# Designing an antibody Fv against a Micrococcaceae glutaredoxin family protein

The target is a glutaredoxin family protein from Micrococcaceae, possibly a single domain of it.

Target sequence: MSSVQTPREIKLLVRSGCHLCLAAAKTLDEVTSRLGYTWQSVDIDEDPELLAQHSEEVPVLLVDGRVRDFWVIDAQRLESLLAG

Starting Fv: VH: EVQLQESGPSLVKPSQTLSLTCSVTGDPSLVGALSWIRKFPGNKLEYMGYITKDGGTNYHPSLKSRISITRDTSKNQHYLQLSSVTTEDTATYYCANLAFTYWGEGTLVTVSA VL: DIVLTQSPATLSVTPGDSVSLSCRASQSVLFFLHWYQQKSHESPRLLIKYAMELESGIPSRFSGSGSGTDFTLSINSVETEDFGMYFCQQDKRLPYTFGGGTKLEIK

Computed backbone of the complex, before any changes:
């Protein structure tokens, strides 16, 4: 992504076989569409360092490069993070 | 409820810039990021790019040198500019939200001498 | 770019038949695969999100399955209103891409 502005960076770390990842993706869709943001998935199976760091805690929510939530993403907490 | 509607010229000459407007009416908060997609003759769909409410853009790499997506929040309008068009840019152009759940009606743009 | 290959290109059926449409990805898209219908002179309509999640308002005769690289859209007992084009689309990786489509037509 490129922009004249510095948009918020929202990523969800996911992997194959992750039974919680679909619910997390749906939560991100609901919150980010209301607030006008986008988010990207990151498949950790394609990144050995991320896999080593996060394999047992996916899905992992990153906002502006920082881990902010994992497993079950709390919609209200995400909304608060993006509003403030 | 939200409605999206594309507008602009239906005929553009080669080497000119194609300019389209997407007007958002109803509840614009339902759109979030706005995307442009085109459908070529032969039913091939191509994602072109998007713009977010905070101005972030993403462009398809094959179009990056020729495309600009912008917006005017006061008018609830989004704009597509595609420069240096050729007959290969003839397509029906759609705007849609990023999730592709709301689509405009589409507008056919023909590039012909 | 992730290439989505749909097959068959055309599927001719009689109303009441059940059918399956295939979409194969050139690399894994996990569950980030979605299905759209487009009838003549209409805009695309989302049917299935995330491989298998039926969109609100879509008839239950539509269903989706698969993950990774192989996906299927199934229509149980095709109705006359179902004829048209069907596209798969991935949003796992930019640029987002669409499949080439399957035309469902009356036999």
């Amino acid at each position: 992504m490129s922009s004249v502005q510095t948009p918020r960076e929202i990523k969800l770390l996911v992997r194959s076989g992750c039974h919680l990842c679909l619910a997390a993706a749906k939560t991100l869709d609901e919150v980010t569409s209301r607030l006008g943001y986008t988010w990207q998935s990151v498949d950790i199976d394609e990144d050995p360092e991320l896999l080593a760091q996060h394999s047992e805690e996916v899905p992992v929510l990153l906002v502006d490069g920082r881990v902010r939530d994992f497993w079950v993403i709390d919609a209200q907490r995400l909304e608060s993070l993006l509003a403030g | 409820e939200v409605q999206l509607q594309e507008s602009g010229p239906s005929l553009v000459k080669p080497s000119q810039t194609l300019s389209l407007t997407c007007s958002v009416t109803g509840d614009p908060s339902l759109v979030g990021a706005l995307s442009w997609i085109r459908k070529f003759p032969g039913n091939k769909l191509e994602y072109m790019g998007y713009i977010t409410k905070d101005g972030g853009t993403n462009y398809h790499p094959s179009l990056k040198s020729r495309i600009s997506i912008t917006r005017d929040t006061s008018k609830n309008q989004h704009y597509l500019q595609l420069s240096s068009v050729t007959t290969e840019d003839t397509a029906t152009y759609y705007c849609a939200n990023l999730a592709f759940t709301y689509w405009g009606e589409g507008t056919l743009v023909t590039v012909s001498a | 770019d992730i290439v989505l290959t749909q097959s068959p290109a055309t599927l001719s059926v009689t109303p009441g038949d059940s059918v399956s449409l295939s979409c194969r990805a050139s690399q894994s898209v996990l569950f980030f695969l979605h299905w759209y219908q487009q009838k003549s002179h209409e805009s695309p309509r989302l049917l299935i999100k995330y491989a298998m999640e039926l969109e609100s308002g879509i008839p239950s005769r539509f269903s989706g399955s698969g993950s990774g690289t192989d996906f299927t859209l199934s229509i149980n007992s095709v109705e006359t209103e179902d004829f048209g084009m069907y596209f798969c689309q991935q949003d796992k990786r930019l640029p987002y891409t669409f499949g080439g489509g399957t035309k469902l037509e009356i036999k």

The site covers the helix carrying C21 to L35, the following loop and strand from G36 to D43, and nearby E46, plus T6 to R8 and V14 to S16. Target residues have no prefix, while H: and L: mark the binder's heavy and light chains, each numbered sequentially. All structures and effects described here are computed, not measured.

## Trial 1: H:S29L/L:F32Y

Predicted binding with H:S29L/L:F32Y worsens sharply. H:S29 only grazes S33 and R34, whereas L:F32 packs against W39 and S41. A hydroxyl may fit poorly there, but the variant yields no reliable complex, and neither mutation is tested alone.

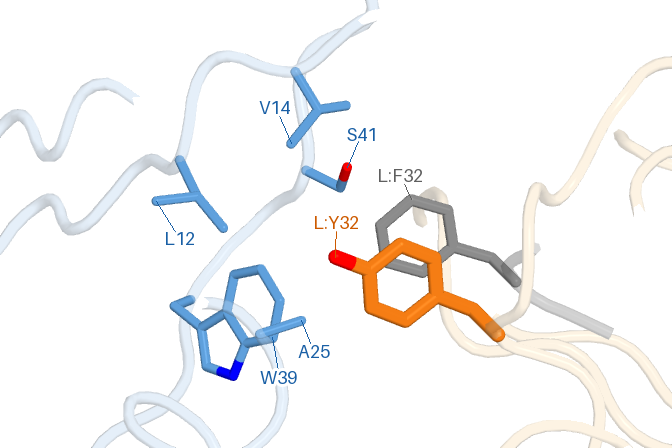
L:F32Y near W39 and S41, with the old side chain gray, the new one orange and target residues blue. Here and below, any dashes link polar atoms that lie close in one sampled model; a bond that most other predictions lack is treated as absent in the text.

## Trial 2: H:S29D/L:E53D

As far as binding goes, H:S29D/L:E53D is predicted to be neutral. H:D29 stays as peripheral as the serine. The shorter L:D53 gives up packing on L22 but preserves the salt bridge to K26.

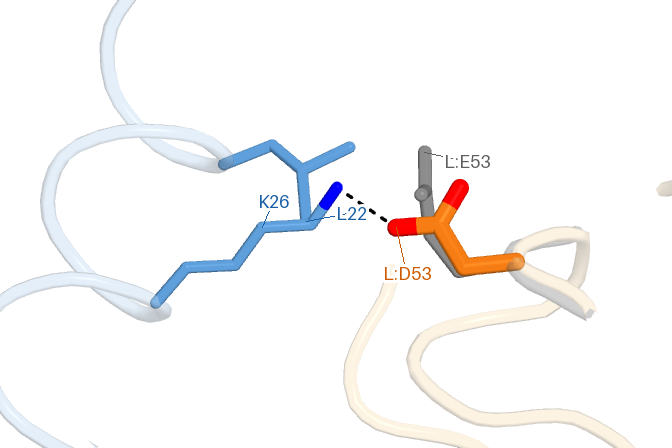
L:E53D with L22 and K26.

## Trial 3: H:K53S/L:L30E

Carrying H:K53S/L:L30E, the binder is expected to bind far more weakly than the running best. H:K53 pairs its backbone with G36, and L:L30 rests on V14, S16 and D43. Glutamate could repel D43, although no trustworthy pose emerges to check this.

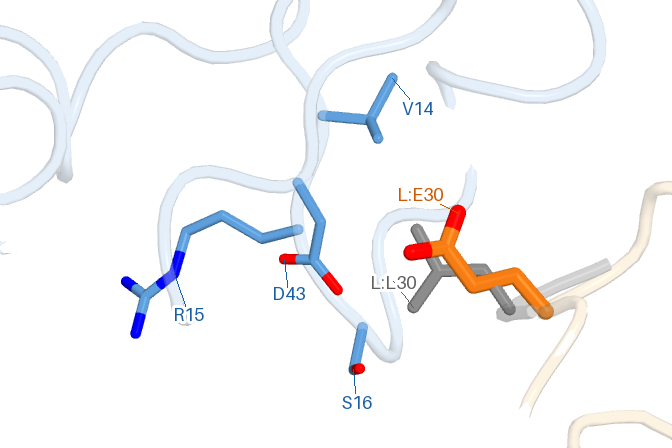
L:L30E with V14, S16 and D43.

## Trial 4: L:L30S

Against the running best, L:L30S loses heavily on predicted affinity. No credible complex forms. Serine is small and uncharged, which suggests that losing leucine's nonpolar cover over V14, S16 and D43 is damaging in itself.

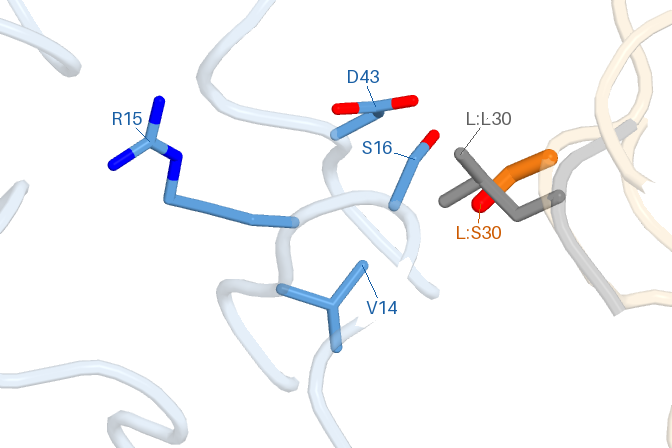
L:L30S with V14, S16 and D43.

## Trial 5: H:T57S/L:K49L

Modelled binding with H:T57S/L:K49L worsens. Neither H:T57 nor its replacement steadily touches the target. Framework residue L:K49 loses its glancing contact with D29, and L:L94 comes off Q40. Removing a positive charge near D29 is a plausible, unisolated cause.

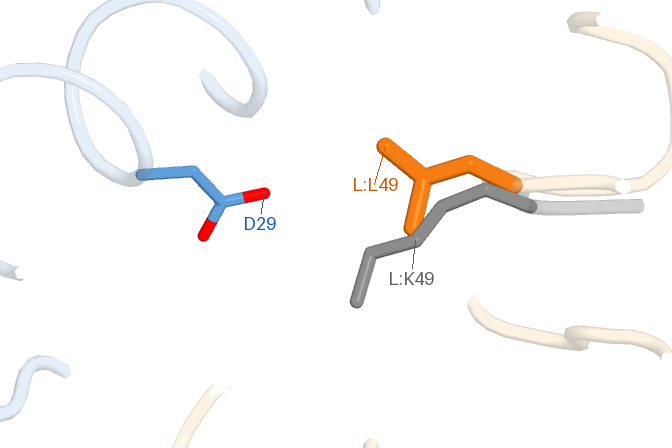
L:K49L with D29.

## Trial 6: H:K53I

H:K53I is predicted to benefit binding, and it becomes the running best. Isoleucine keeps the backbone hydrogen bond and packing with G36 and adds packing on Y37, though L:E53 leaves L22. A branched nonpolar side chain probably suits this aromatic neighbor better than a flexible, charged one.

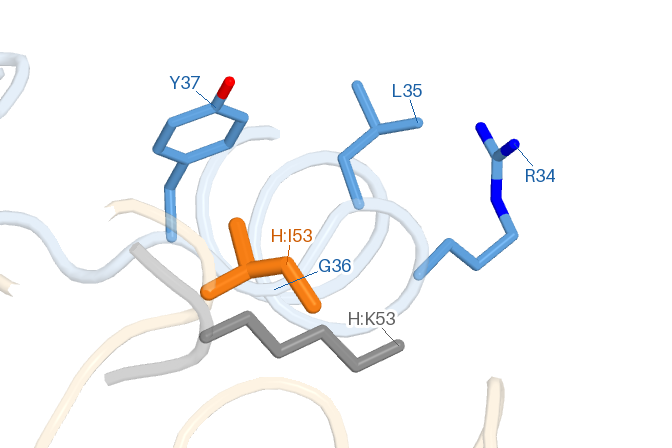
H:K53I with G36 and Y37.

## Trial 7: L:R93K

With L:R93K, the computed interaction matches that of the running best. Lysine reproduces arginine's salt bridge to E46, so either positive group seems adequate.

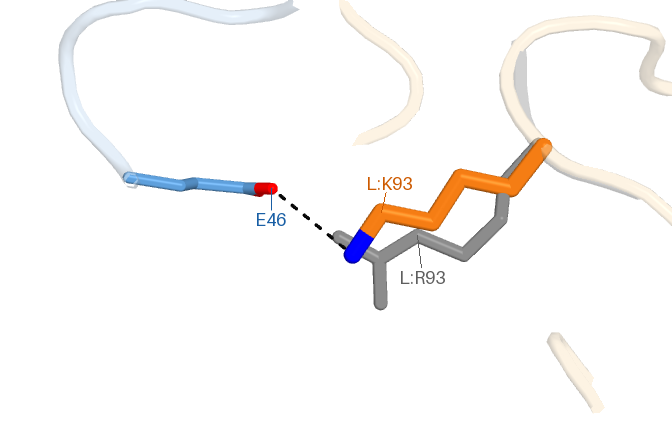
L:R93K with E46.

## Trial 8: L:L30H

The L:L30H variant loses to the running best on predicted affinity. Histidine packs on S16 and D43 as leucine does and adds a hydrogen bond to D43. That bond apparently does not repay the cost of placing a polar ring here.

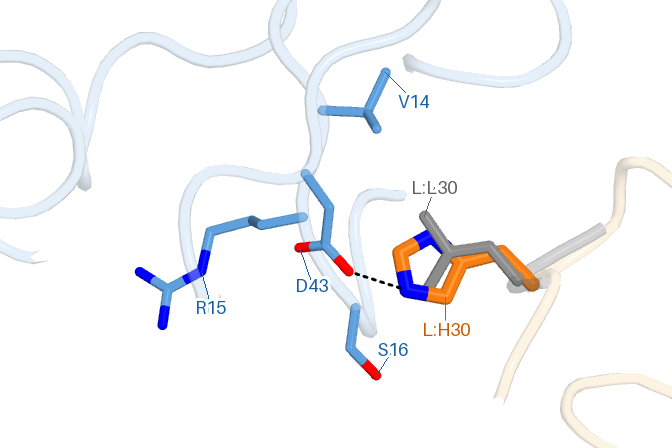
L:L30H with S16 and D43.

## Trial 9: L:E53D/L:D91S

Predicted binding with L:E53D/L:D91S improves, and both mutations are carried forward. L:D53 keeps the K26 salt bridge and now packs on that lysine. Elsewhere, L:K49 forms a salt bridge with D29 and H:T52 reaches Y37.

Neither L:D91 nor L:S91 steadily contacts the target. Since L:E53D brings no gain in trial 2, removing the charge at L:91 may help indirectly, but the backgrounds differ and credit stays with the pair.

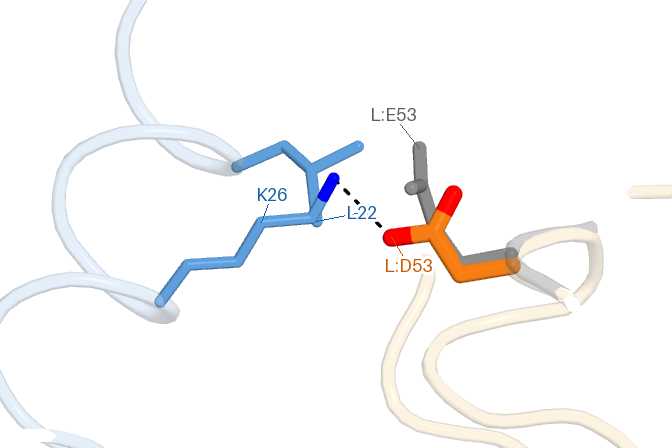
L:E53D with L22 and K26.

## Trial 10: L:K92T

L:K92T is predicted to be highly detrimental to binding. Threonine retains the backbone hydrogen bond to S41 but loses the packing on D43 and the salt bridges to D43 and E46. L:Y50 also stops packing on D29. This acidic patch appears to need a long, positive side chain.

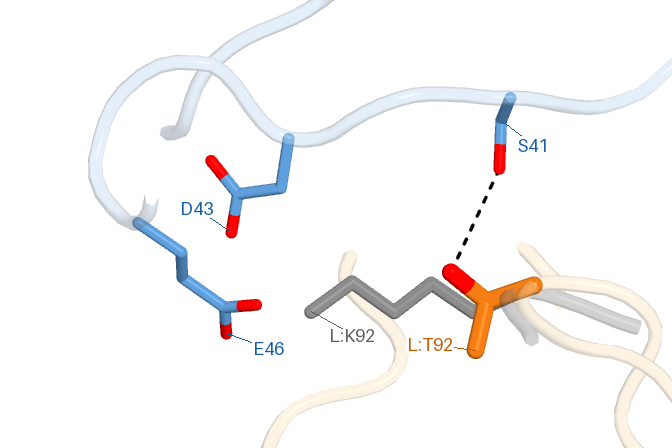
L:K92T with S41, D43 and E46.

## Trial 11: H:S29Y

Carrying H:S29Y, the binder is expected to bind about as well as the running best. Tyrosine, like serine, merely brushes R34, and new packing of H:L98 on G36 and Y37 brings no evident benefit. This tolerance of bulk points toward L:F32Y as the likelier problem in trial 1.

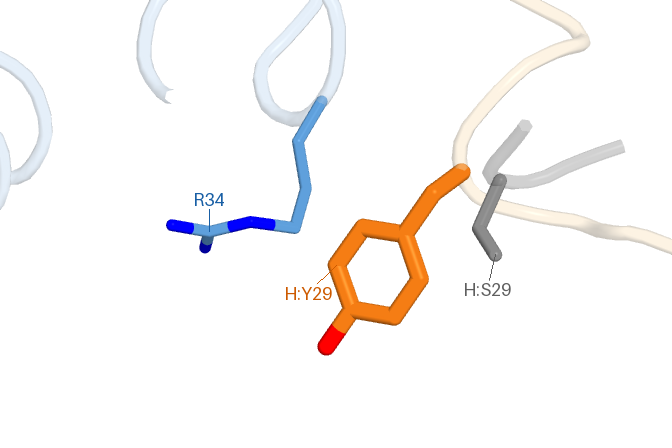
H:S29Y with R34.

## Trial 12: H:L98S

The H:L98S variant wins on predicted affinity and becomes the running best. Leucine packs on T38, while serine only skims S33, Y37 and T38. However, H:G32 and H:A33 gain backbone hydrogen bonds to S33 and Y37, respectively. H:A33 shifts its packing from G36 to T38, which H:T52 leaves. The smaller CDR-H3 residue likely lets CDR-H1 settle against the target backbone.

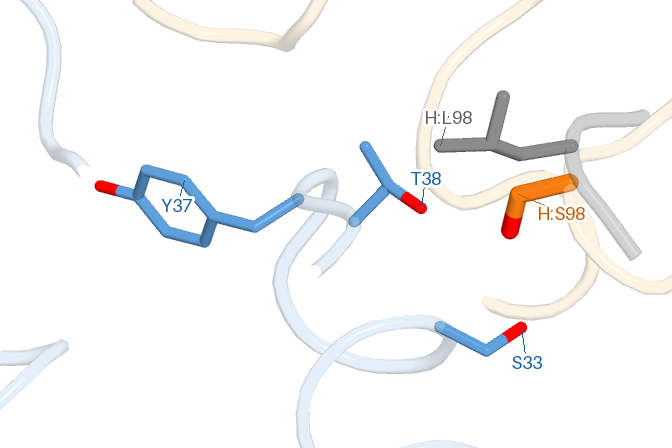
H:L98S with S33, Y37 and T38.

## Trial 13: L:K49R

Modelled binding with L:K49R holds. Arginine maintains the D29 salt bridge, consistent with charge mattering more than shape here. The H:L30 backbone gains a hydrogen bond to S33, while L:F31 loses its packing on A25.

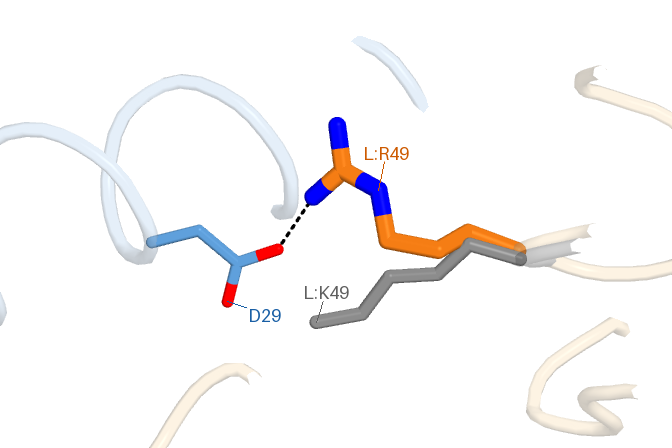
L:K49R with D29.

## Trial 14: H:I53V/L:Y50F

H:I53V/L:Y50F is predicted to be detrimental to binding. Valine preserves the contacts with G36 and Y37. Phenylalanine still lies on L22, A25, K26 and D29 but cannot hydrogen-bond to D29. H:G32 and H:A33 also lose their backbone bonds and H:A33 leaves T38, although H:Y50 gains a hydrogen bond there. The missing hydroxyl is the more obvious suspect.

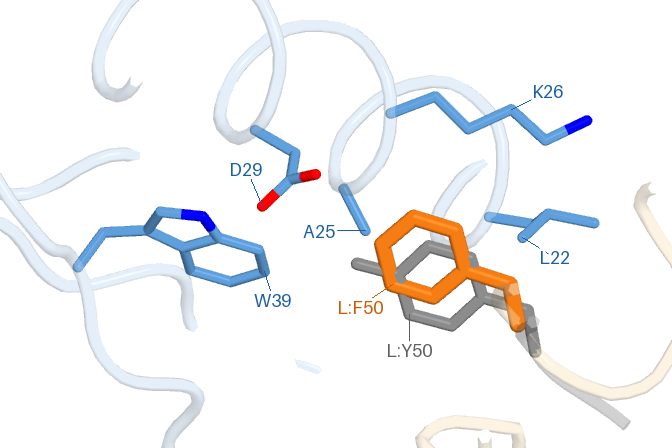
L:Y50F with L22, A25, K26 and D29.

## Trial 15: L:L30D/L:L94I

With L:L30D/L:L94I, the computed interaction is much weaker than that of the running best. Aspartate trades leucine's packing on R15, S16 and D43 for a hydrogen bond to S16, putting a negative charge beside D43. L:I94 largely withdraws from Q40, to which H:Y50 now hydrogen-bonds.

The L:K92–E46 salt bridge, H:A33–Y37 backbone bond and L:F32–V14 packing also disappear. Repulsion and lost packing at L:30 fit the earlier results, though L:L94I may contribute.

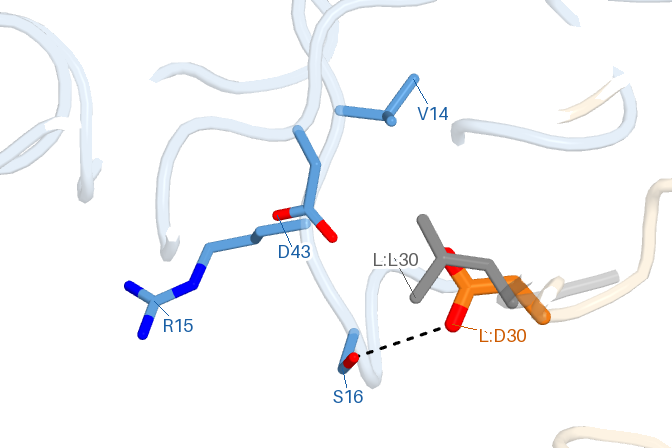
L:L30D with R15, S16 and D43.

## Trial 16: H:I53V

The H:I53V variant ties with the running best on predicted affinity. Valine keeps the G36 backbone bond and the packing on G36 and Y37. Its neutrality alone implicates L:Y50F in the loss in trial 14.

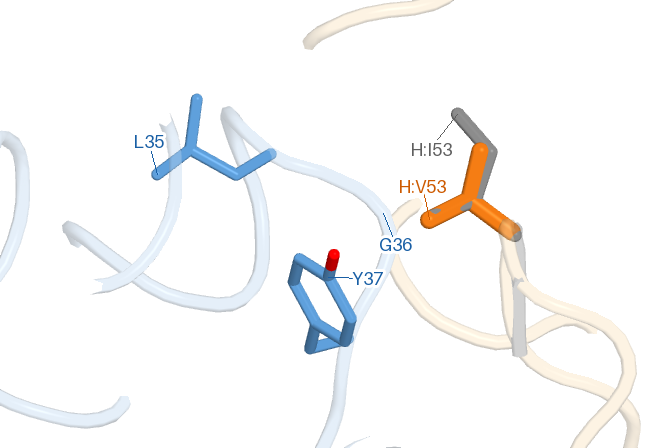
H:I53V with G36 and Y37.

## Trial 17: L:Y96V

Predicted binding with L:Y96V holds. Valine loses tyrosine's hydrogen bond to Q40 and makes no steady target contact. H:Y50 picks up a bond to Q40 and the H:L30 backbone bonds to S33, which may compensate.

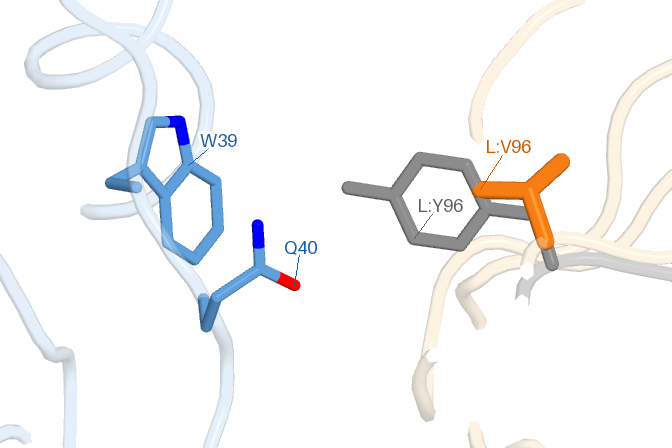
L:Y96V with W39 and Q40.

## Trial 18: H:G55D

For binding, H:G55D is expected to be neutral. Glycine and aspartate both just graze P7, so the added charge seems to find neither a partner nor an obstacle.

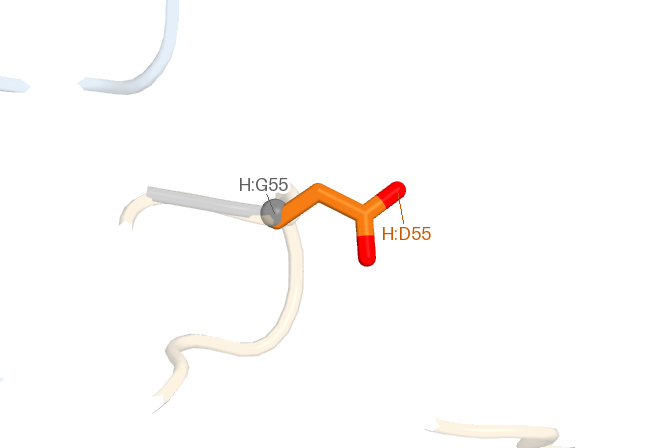
H:G55D, with no target residue close enough to be drawn.

## The final design

The best design overall comes from trial 12 and carries H:K53I/H:L98S/L:E53D/L:D91S. Its interface is modelled with confidence, and its predicted binding is far better than that of the starting Fv.

Final Fv: VH: EVQLQESGPSLVKPSQTLSLTCSVTGDPSLVGALSWIRKFPGNKLEYMGYITIDGGTNYHPSLKSRISITRDTSKNQHYLQLSSVTTEDTATYYCANSAFTYWGEGTLVTVSA VL: DIVLTQSPATLSVTPGDSVSLSCRASQSVLFFLHWYQQKSHESPRLLIKYAMDLESGIPSRFSGSGSGTDFTLSINSVETEDFGMYFCQQSKRLPYTFGGGTKLEIK

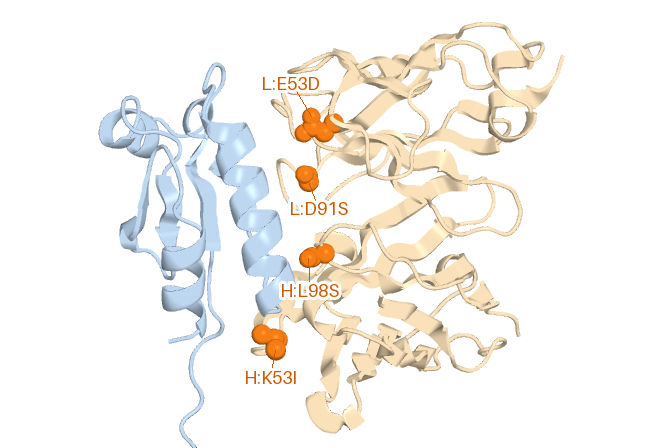
The whole final complex, with the target pale blue, the binder pale orange and side chains that differ from the start as orange spheres.

## What this target wants from a binder

On the light chain, the predictions favor lysine at L:92, reaching D43 and E46, and leucine at L:30, covering R15, S16 and D43. Tyrosine is preferred at L:50, where it lies along the helix and hydrogen-bonds to D29. L:F31 packs on that helix and L:F32 on V14, W39 and S41, though neither is tested alone.

The surrounding salt bridges are more forgiving: lysine or arginine serves at L:49 and L:93, and an acid at L:53 pairs with K26. The favored combination is L:D53 with L:S91.

On the heavy chain, the predictions favor close backbone pairing with S33, G36 and Y37, supported by isoleucine or valine at H:53 and a small serine at H:98. H:29, H:55 and L:96 tolerate change without apparent gain.

The models argue against polar or acidic residues at L:30, a short neutral residue at L:92 and removing the L:Y50 hydroxyl. With less certainty, they also disfavor tyrosine at L:32 and losing the charge at L:49.